Mutations in a nanobody designed against an AFP-like domain-containing protein

The target is an AFP-like domain-containing protein from Bacteroidales, or possibly one domain of it.

Target sequence: MVFHAVTMYPVPNDLVNLRVLTTLKNELGTLVGYSSHDKGVVIPAAAVALGACVIEKHFTIDRTMIGPDHIASVEPRGMELTKRYSSVVWQSLGSAERELNENEKAARIKYGVSVTSKRNIPAGKIIEEDDIMVKCPGGGISPVKYWDLFGKKATKDIAVDKTIYDGDIA

Starting nanobody, numbered sequentially along the chain: QLQLVESGGGLVQAGGSMRLSCAASGFIEYMLLGWHRQAPGKQRELVAKILEEDTTYDDSVKGRFTISRDNTKNTVYLQMNSLKVEDTAVYYCAALELEGGRLFQYWGQGTQVTVSS

A model of the two together, with the target as the first chain:
């Protein structure tokens, strides 16, 4: 996981550069987080919408002097709202996207991924469950045929982590 | 973890009919669902599968077996007609789903179907 942070306390809004989250996610292909040094509650929620899966806030108050009830009563209104709004945005992103597109769920099985080699598969080897997995992108053998593949043979040597196509198994 | 429980198996005479049911503990509407069977001394084989409205059957059962589902009951069915002694096997319900780009597979414990001549 990689975090976007600006080491200014507080950071001015025009120096936050939230678009760095998109760059990190696209270029590194990993989970991204946002370390919030900004004022207010809007920017952390926007970071979640741009793909941040963790919002980090710095807190320096001595916990031995502040119990759970005192933490709730002393925690700034903005920090409470940040936690609430980030959670709401997170729930809305995952839940809404996954639930609204029934055809997308079936289409992902049909077209969105391909059967992929999990290890080297020599020509003539009978395909076993440990030989294969599924990965993006689509265009190879669909998981719709996953059960159909067991007992069939590789028609050529297949290196590890390779998309498997109809002619590769018979 | 999704659980699948088969029922409806038993003894039937050749030419008879039988309906297998597979009750799921969770939502199965968008999964690839299937029935497999394993005869004594043989490998488990795919019998029928369904994704949405699309069904596929092994050639040995086409025209005799029908896979269906009831999404309101989270149940998958296999209607077996014109049964043959060769259909004797343990029948397994299976489901595949894609979650987070990964394949998850679930299997029932199986139900015995015995076809007597």
């Amino acid at each position: 996981m990689v975090f976007h942070a600006v080491t200014m306390y507080p950071v001015p809004n025009d120096l936050v550069n939230l678009r760095v989250l998109t760059t990190l996610k696209n270029e590194l292909g990993t989970l991204v987080g946002y370390s919030s040094h900004d004022k207010g509650v809007v920017i952390p929620a926007a970071a979640v919408a741009l793909g941040a899966c963790v919002i980090e806030k710095h807190f320096t108050i001595d916990r031995t002097m502040i119990g759970p009830d005192h933490i709730a009563s002393v925690e700034p209104r903005g920090m409470e709202l940040t936690k609430r709004y980030s959670s709401v945005v997170w729930q809305s992103l995952g839940s809404a996207e996954r639930e609204l597109n029934e055809n997308e769920k079936a289409a992902r099985i049909k077209y969105g991924v391909s059967v992929t080699s999990k290890r080297n598969i020599p020509a003539g080897k009978i395909i076993e469950e440990d030989d294969i997995m599924v990965k993006c992108p689509g265009g190879g053998i669909s998981p719709v045929k996953y059960w159909d593949l067991f007992g069939k043979k590789a028609t050529k040597d297949i290196a590890v982590d390779k998309t498997i196509y109809d002619g590769d198994i018979a | 973890q999704l659980q699948l429980v088969e029922s409806g198996g038993g003894l039937v005479q050749a030419g008879g009919s039988m309906r297998l049911s597979c009750a799921a503990s969770g939502f199965i509407e968008y999964m690839l669902l299937g029935w497999h069977r394993q005869a004594p001394g043989k490998q488990r084989e795919l019998v029928a599968k369904i994704l949405e409205e699309d069904t596929t059957y092994d050639d040995s059962v086409k025209g005799r077996f029908t896979i269906s589902r009831d999404n309101t009951k989270n149940t998958v069915y296999l209607q077996m007609n014109s049964l043959k002694v060769e259909d004797t096997a343990v029948y397994y319900c299976a489901a595949l789903e894609l979650e987070g780009g990964r394949l998850f597979q679930y299997w029932g414990q199986g139900t015995q179907v015995t076809v007597s001549s």

All structures and binding effects described here are computed, and none has been measured.

Trial 1 mutates binder Leu33 to Tyr in CDR1, and the variant ranks worse than the starting design, which remains the baseline. Both side chains only graze target Trp147. The larger ring thus adds nothing at the interface, and the contacts do not explain the decline.

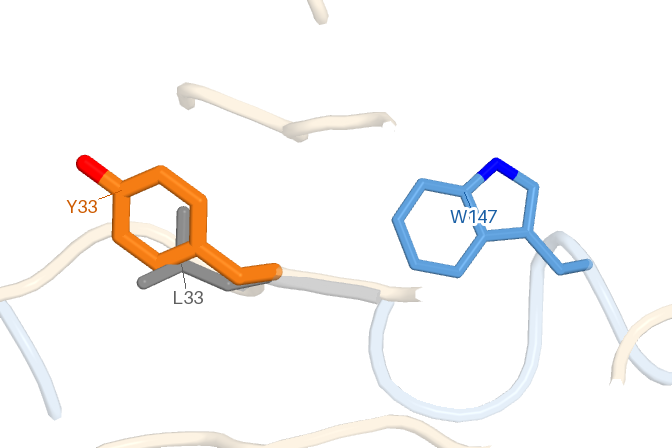
Leu33 to Tyr beside target Trp147, with the old side chain in gray, the new one in orange and the target in blue. Only one of the repeated predictions is pictured each time, with dashes for its possible hydrogen bonds; the description keeps to bonds found in a majority of the models.

Trial 2 combines Leu51 to Ile in CDR2 with Gly101 to Asn in CDR3, and predicted binding is improved. Ile51 keeps the packing against target Ile109 and Lys110 and also reaches Val144, suggesting that a β-branched shape suits this largely nonpolar patch. Where Gly101 only brushes target Val134, Asn101 lightly contacts Arg108, Val113 and Cys136 as well, and the backbone of binder Gly100 gains a hydrogen bond to target Arg108. Either mutation could be responsible, and both enter the baseline.

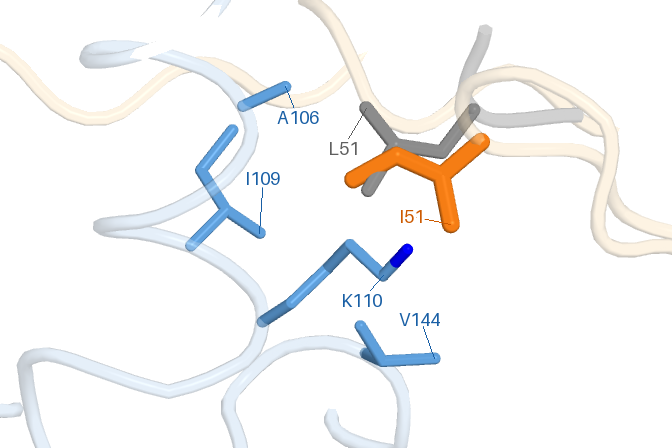
Leu51 to Ile among target Ala106, Ile109, Lys110 and Val144.

Trial 3 introduces Leu32 to Gln in CDR1 with Leu96 to Trp and Gln105 to Leu in CDR3, and ranks far lower than the baseline. All three original residues meet target Trp147: Leu32 and Leu96 pack against it, and Gln105 hydrogen-bonds to it and to target Glu129. The variant cannot be placed reliably on the target, so its contacts are unknown. Added polarity, crowding and lost hydrogen bonds are all plausible causes.

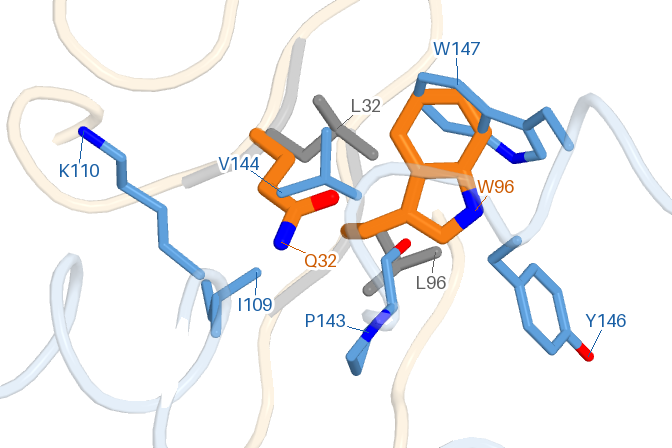
Leu32 to Gln and Leu96 to Trp, overlaid on the baseline pose near target Val144, Tyr146 and Trp147.

In trial 4, Tyr30 to Ala in CDR1 and Leu103 to His in CDR3 are together expected to hurt binding, and neither is kept. Ala30 still lies against target Glu102 and Lys105, with a much smaller side chain. His103 retains the leucine's contacts with target Val134 and Tyr146, adding packing on Met133 and a hydrogen bond to Tyr146. These contacts give no clear reason for the result, although a polar ring may suit that hydrophobic surface less well.

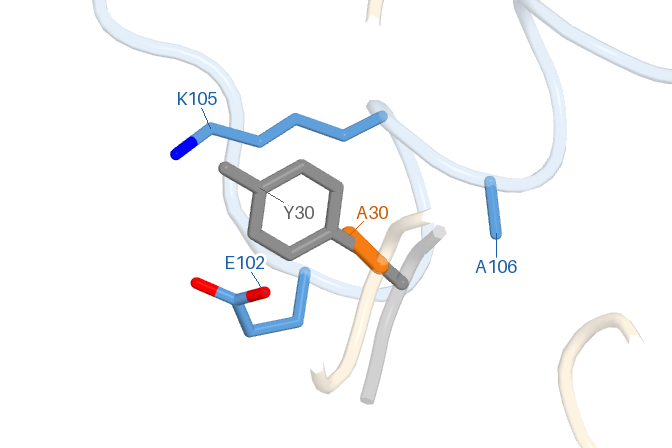
Tyr30 to Ala next to target Glu102, Lys105 and Ala106.

Trial 5 changes Leu98 to Val in CDR3 and outperforms the baseline in silico. Valine preserves the packing on target Arg108, Ile109 and Val113 and adds Val134 and Pro143. Binder Asn101 now rests against target Lys135 and hydrogen-bonds to the Cys136 backbone, while binder Gln105 gains packing on target Tyr146. The shorter side chain probably lets the loop settle closer to the target. Val98 is carried forward.

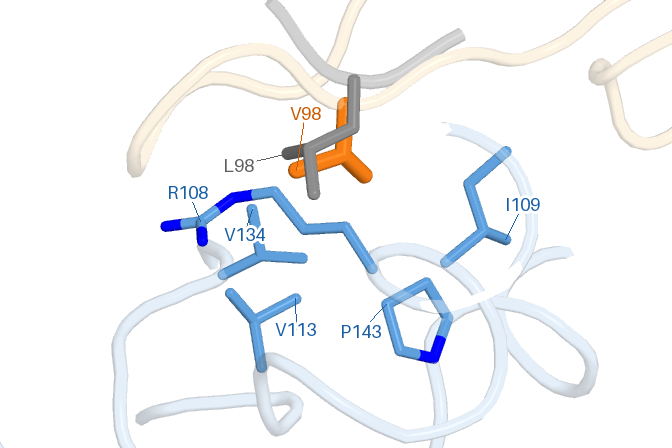
Leu98 to Val with target Arg108, Ile109, Val113, Val134 and Pro143.

Trial 6 pairs Leu33 to Phe with Leu103 to Trp, and predicted binding is greatly reduced. Binder position 33 remains in marginal contact with target Trp147, while Trp103 adds target Met133 to the existing contacts with Val134 and Tyr146. However, binder Val98 loses target Val134 and Pro143, and binder Lys49 no longer packs against Trp147. One or both aromatic rings may disturb the close fit of the loops, and the pair is discarded.

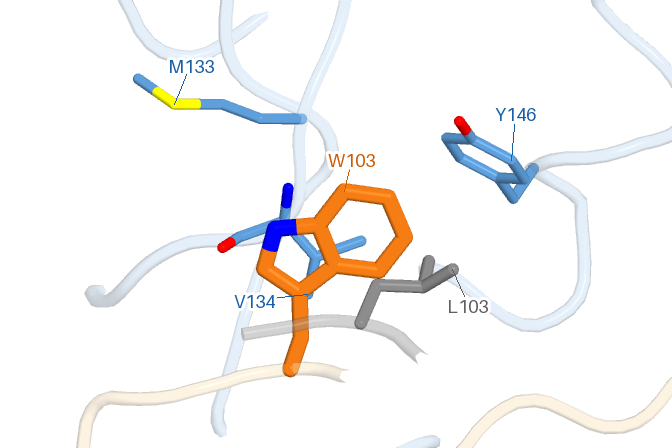
Leu103 to Trp against target Met133, Val134 and Tyr146.

Trial 7 makes two CDR2 mutations, Glu52 to Trp and Asp54 to Ala, and ranks much worse. In the baseline, both carboxylates form salt bridges with target Lys110, and Glu52 also packs against Ala106. Trp52 only skims target Glu102 and Asn103, Ala54 has no persistent contact, and binder Val98 loses its packing on target Arg108. Leaving the lysine without either acidic partner is a likely cost, though the two mutations cannot be weighed separately.

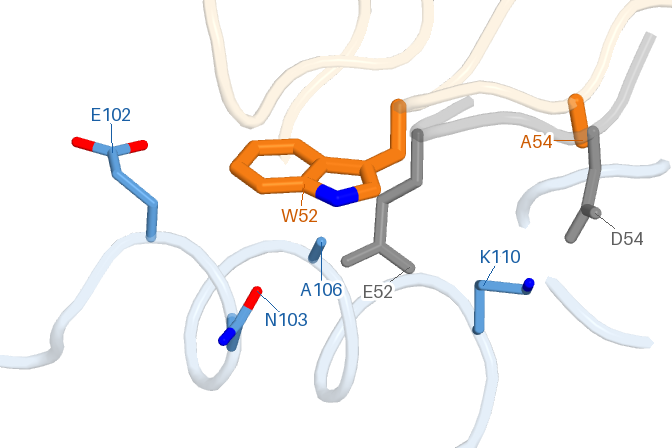
Glu52 to Trp and Asp54 to Ala near target Glu102, Asn103, Ala106 and Lys110.

Trial 8 combines Lys49 to Asp with Ile51 to Leu, both in CDR2, and underperforms by a wide margin in silico. Lys49 hydrogen-bonds to the backbone of target Val144, lies against Trp147 and forms a salt bridge with Asp148. Asp49 keeps only the Trp147 contact, presumably because it is short and carries the same charge as Asp148. Leu51 also gives up the isoleucine's contact with target Val144, so both mutations may contribute. The baseline stands.

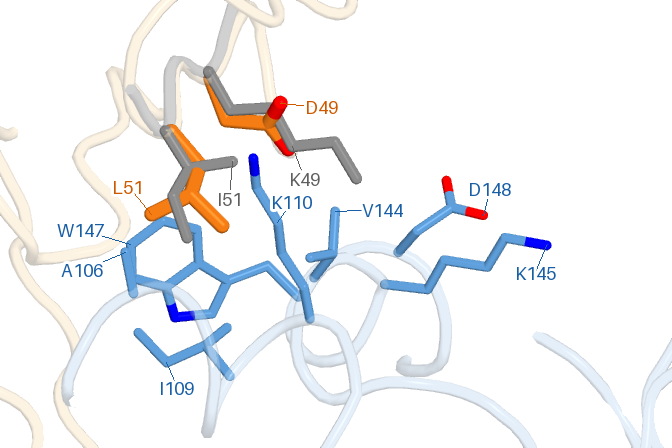
Lys49 to Asp and Ile51 to Leu with target residues including Ile109, Val144, Trp147 and Asp148.

In trial 9, Arg102 to Val and Gln105 to Tyr in CDR3 are expected to hurt binding considerably. Binder position 102 makes only glancing contact with target Val134 in either form. Tyr105 keeps a hydrogen bond to target Glu129 and packs against it, but loses the glutamine's hydrogen bond to Trp147 and its packing on Tyr146. Losing this aromatic pair may explain the result, although removal of the arginine could also matter.

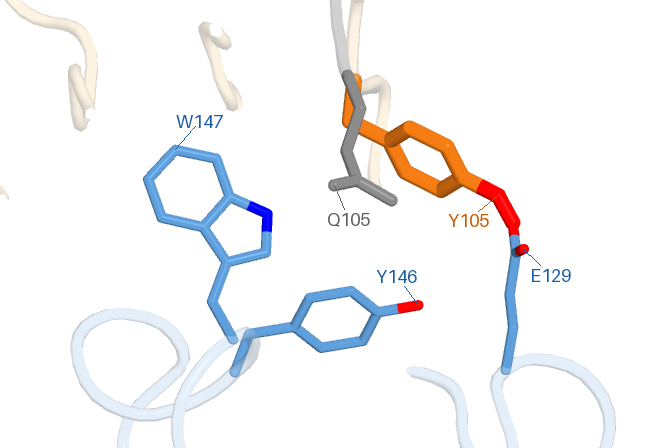
Gln105 to Tyr beside target Glu129, Tyr146 and Trp147.

Trial 10 introduces Glu52 to Leu in CDR2 with Ala94 to Leu and Leu96 to Tyr in CDR3, and the variant ranks far lower. In the baseline, Ala94 and Leu96 both sit against target Trp147, and Glu52 pairs with target Lys110. No dependable pose emerges for the variant. Leucine cannot supply that salt bridge, and two enlarged side chains may leave too little room for the target's tryptophan.

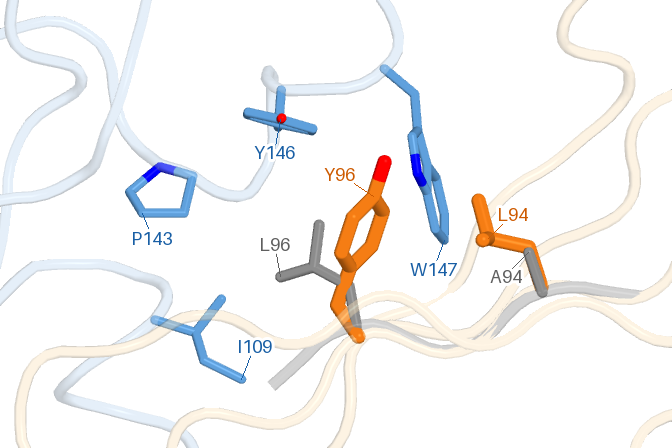
Ala94 to Leu and Leu96 to Tyr, overlaid on the baseline pose near target Ile109, Pro143, Tyr146 and Trp147.

Trial 11 mutates Glu29 to Asp in CDR1, and predicted binding is essentially unchanged. Neither side chain holds a stable contact with the target, so shortening the acid appears to matter little here. The baseline keeps Glu29.

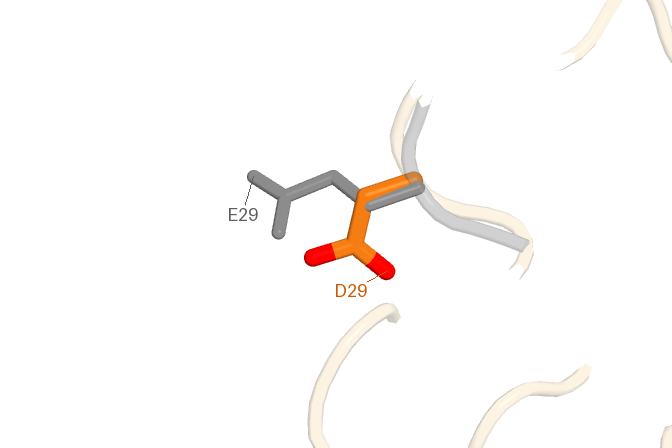
Glu29 to Asp, with no target residue close enough to be drawn.

Trial 12 brings together Tyr30 to Lys, Lys49 to Glu and Val98 to Asn, one in each CDR, and ranks much worse. The modelled complex is too uncertain to assign contacts. The mutations put a positive charge where tyrosine meets target Glu102 and Lys105, reverse the charge facing target Asp148, and place an amide where valine fits against target Ile109, Val113 and Val134. Any of these could be unfavorable, and none is retained.

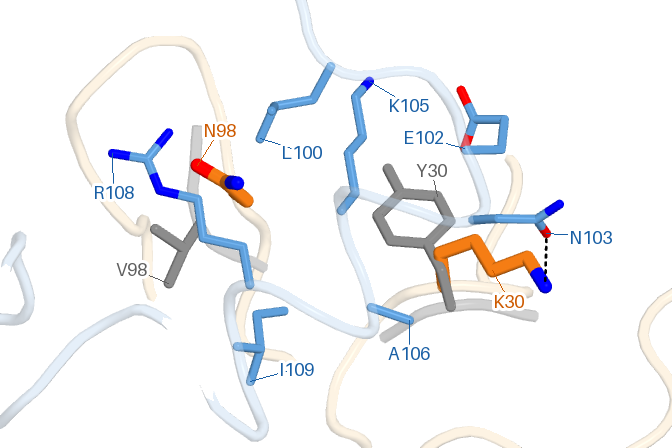
Val98 to Asn and Tyr30 to Lys with target residues including Glu102, Lys105, Arg108 and Ile109.

Trial 13 combines Glu29 to Asp and Tyr30 to Gly in CDR1 with Asp54 to Glu in CDR2, and ranks higher than the baseline. The tyrosine's packing on target Glu102 and Lys105 gives way to a hydrogen bond between the backbones of Gly30 and target Ala106. Asp29 now packs against target Arg98 and Glu102, forming a salt bridge with the former despite the like charge of the latter. Glu54 preserves the salt bridge to target Lys110.

Elsewhere, binder Phe27 packs against target Arg98, and the framework joins in: Arg69 forms a salt bridge with target Glu102, and the Asn71 backbone hydrogen-bonds to Arg98. Since Asp29 alone makes no difference in trial 11, its new contacts seem to depend on the accompanying mutations, perhaps because glycine lets CDR1 approach the target helix. All three enter the baseline.

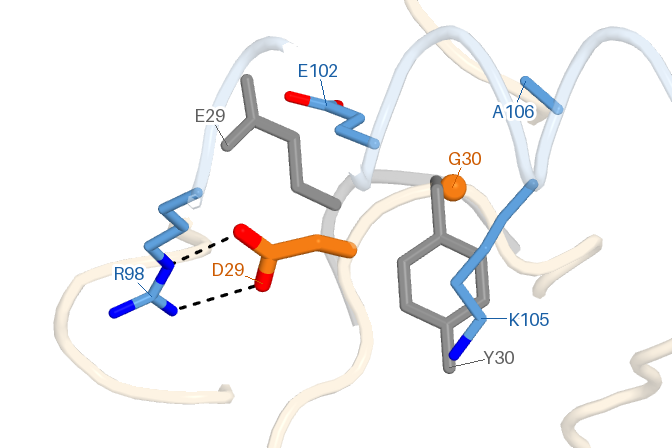
Tyr30 to Gly and Glu29 to Asp alongside target Arg98, Glu102, Lys105 and Ala106.

Trial 14 changes Ile51 to Trp, and predicted binding is sharply reduced. Tryptophan meets the same target residues as isoleucine does in this baseline: Ala106, Ile109, Lys110 and Val144. The losses appear in CDR1, where binder Phe27 and Asp29 no longer engage target Arg98. The bulky ring probably props the neighboring loop away from the target, and Ile51 stays.

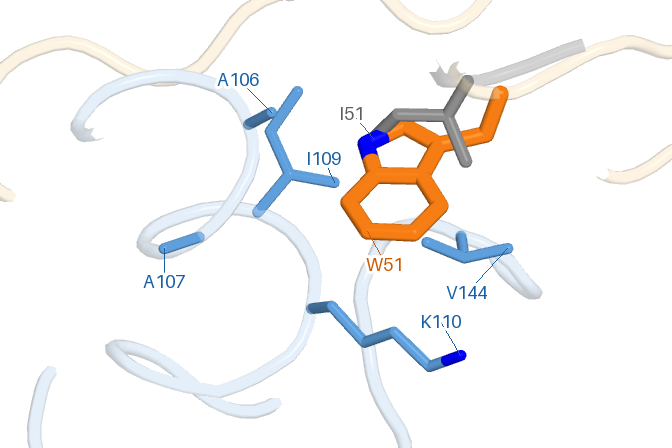
Ile51 to Trp among target Ala106, Ala107, Ile109, Lys110 and Val144.

Trial 15 introduces Asp29 to Gln and Gly30 to Met in CDR1 with Glu97 to Trp in CDR3, and strongly underperforms in silico. Gln29 touches target Glu102 but loses Arg98, and Met30 trades the backbone hydrogen bond for packing on target Glu102 and Lys105. Trp97 rests against target Lys105, with which the glutamate forms a salt bridge. Binder Leu96 gains target Ile109, but binder Phe27, Ile51 and Arg69 lose Arg98, Ala106 and Glu102, respectively. The new packing apparently cannot make up for the lost polar interactions.

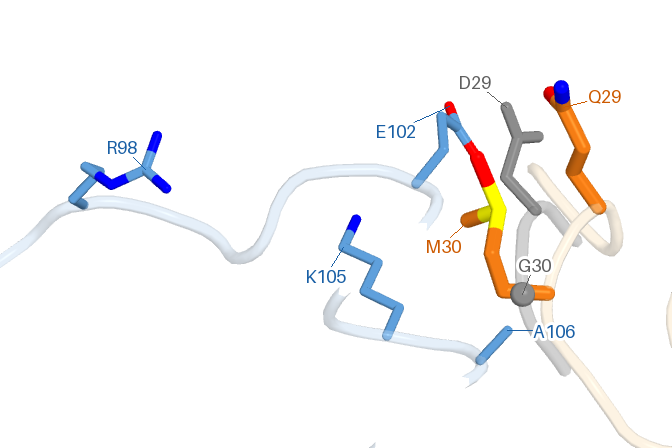
Gly30 to Met and Asp29 to Gln near target Arg98, Glu102, Lys105 and Ala106.

In trial 16, Ile51 to Lys and Glu52 to Trp in CDR2, with Gly100 to Gln in CDR3, give a variant that ranks far lower. The binder shifts on the target, leaving Lys51 in faint contact with target Val144 and both Trp52 and Gln100 without lasting partners. Binder Asn101 picks up target Val113, but Phe27 and Asp29 part from target Arg98. Placing a positive charge near target Lys110 while removing an acidic partner may contribute to the shift.

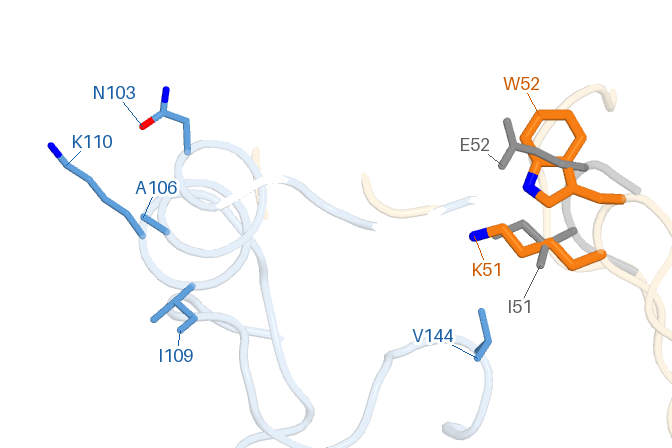
Ile51 to Lys and Glu52 to Trp with target Asn103, Ala106, Ile109, Lys110 and Val144.

Trial 17 pairs Gly30 to Asn with Asn101 to Gln and is expected to hurt binding substantially. Gln101 keeps the asparagine's interactions with target Lys135 and Cys136 and adds packing on the latter. Asn30 hydrogen-bonds to the backbone of target Glu102 and packs against Glu102 and Ala106, but the glycine's backbone bond is lost, as are the contacts of binder Phe27 and Asp29 with target Arg98. This points to position 30 as the likelier cause, without isolating it.

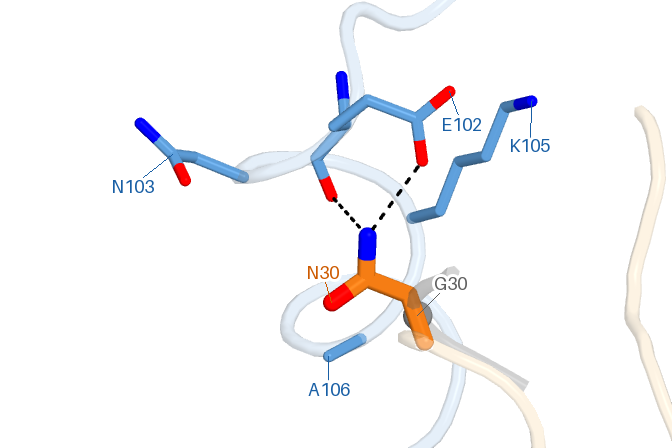
Gly30 to Asn next to target Glu102, Asn103, Lys105 and Ala106.

The best design overall is that of trial 13, which ranks far better than the start and has a confidently predicted interface. It carries Glu29 to Asp, Tyr30 to Gly, Leu51 to Ile, Asp54 to Glu, Leu98 to Val and Gly101 to Asn.

Final sequence: QLQLVESGGGLVQAGGSMRLSCAASGFIDGMLLGWHRQAPGKQRELVAKIIEEETTYDDSVKGRFTISRDNTKNTVYLQMNSLKVEDTAVYYCAALEVEGNRLFQYWGQGTQVTVSS

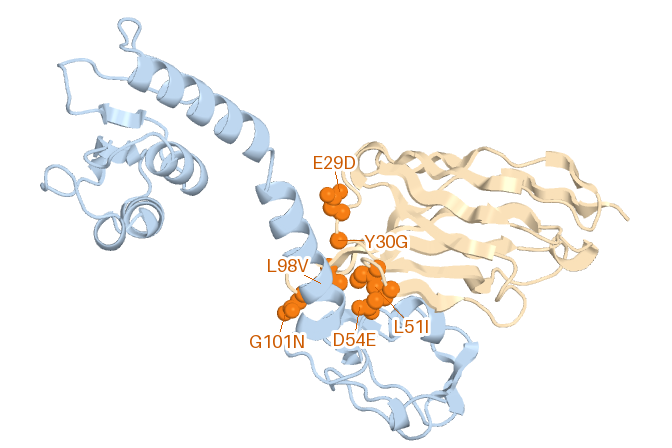
The final complex, with the target in pale blue, the binder in pale orange and side chains that differ from the start as orange spheres.

The predictions favor a binder that surrounds target Trp147 with Leu32, Ala94, Leu96 and the framework residues His36 and Leu46, while Lys49 and Gln105 supply polar contacts around it. Compact, branched side chains at binder positions 51 and 98 suit the surface near target Ile109, and leucine at 103 covers target Val134 and Tyr146. The favored charges are complementary: acids at binder positions 52 and 54 face Lys110, those at 29 and 97 face Arg98 and Lys105, and binder Lys49 faces Asp148. Glycines at 30 and 100, with asparagine at 101, support hydrogen bonds involving the backbone. The predictions disfavor tryptophan at 51 and, on the evidence of combined mutations, added bulk around target Trp147, charge reversal at 49 and loss of the salt-bridging acids.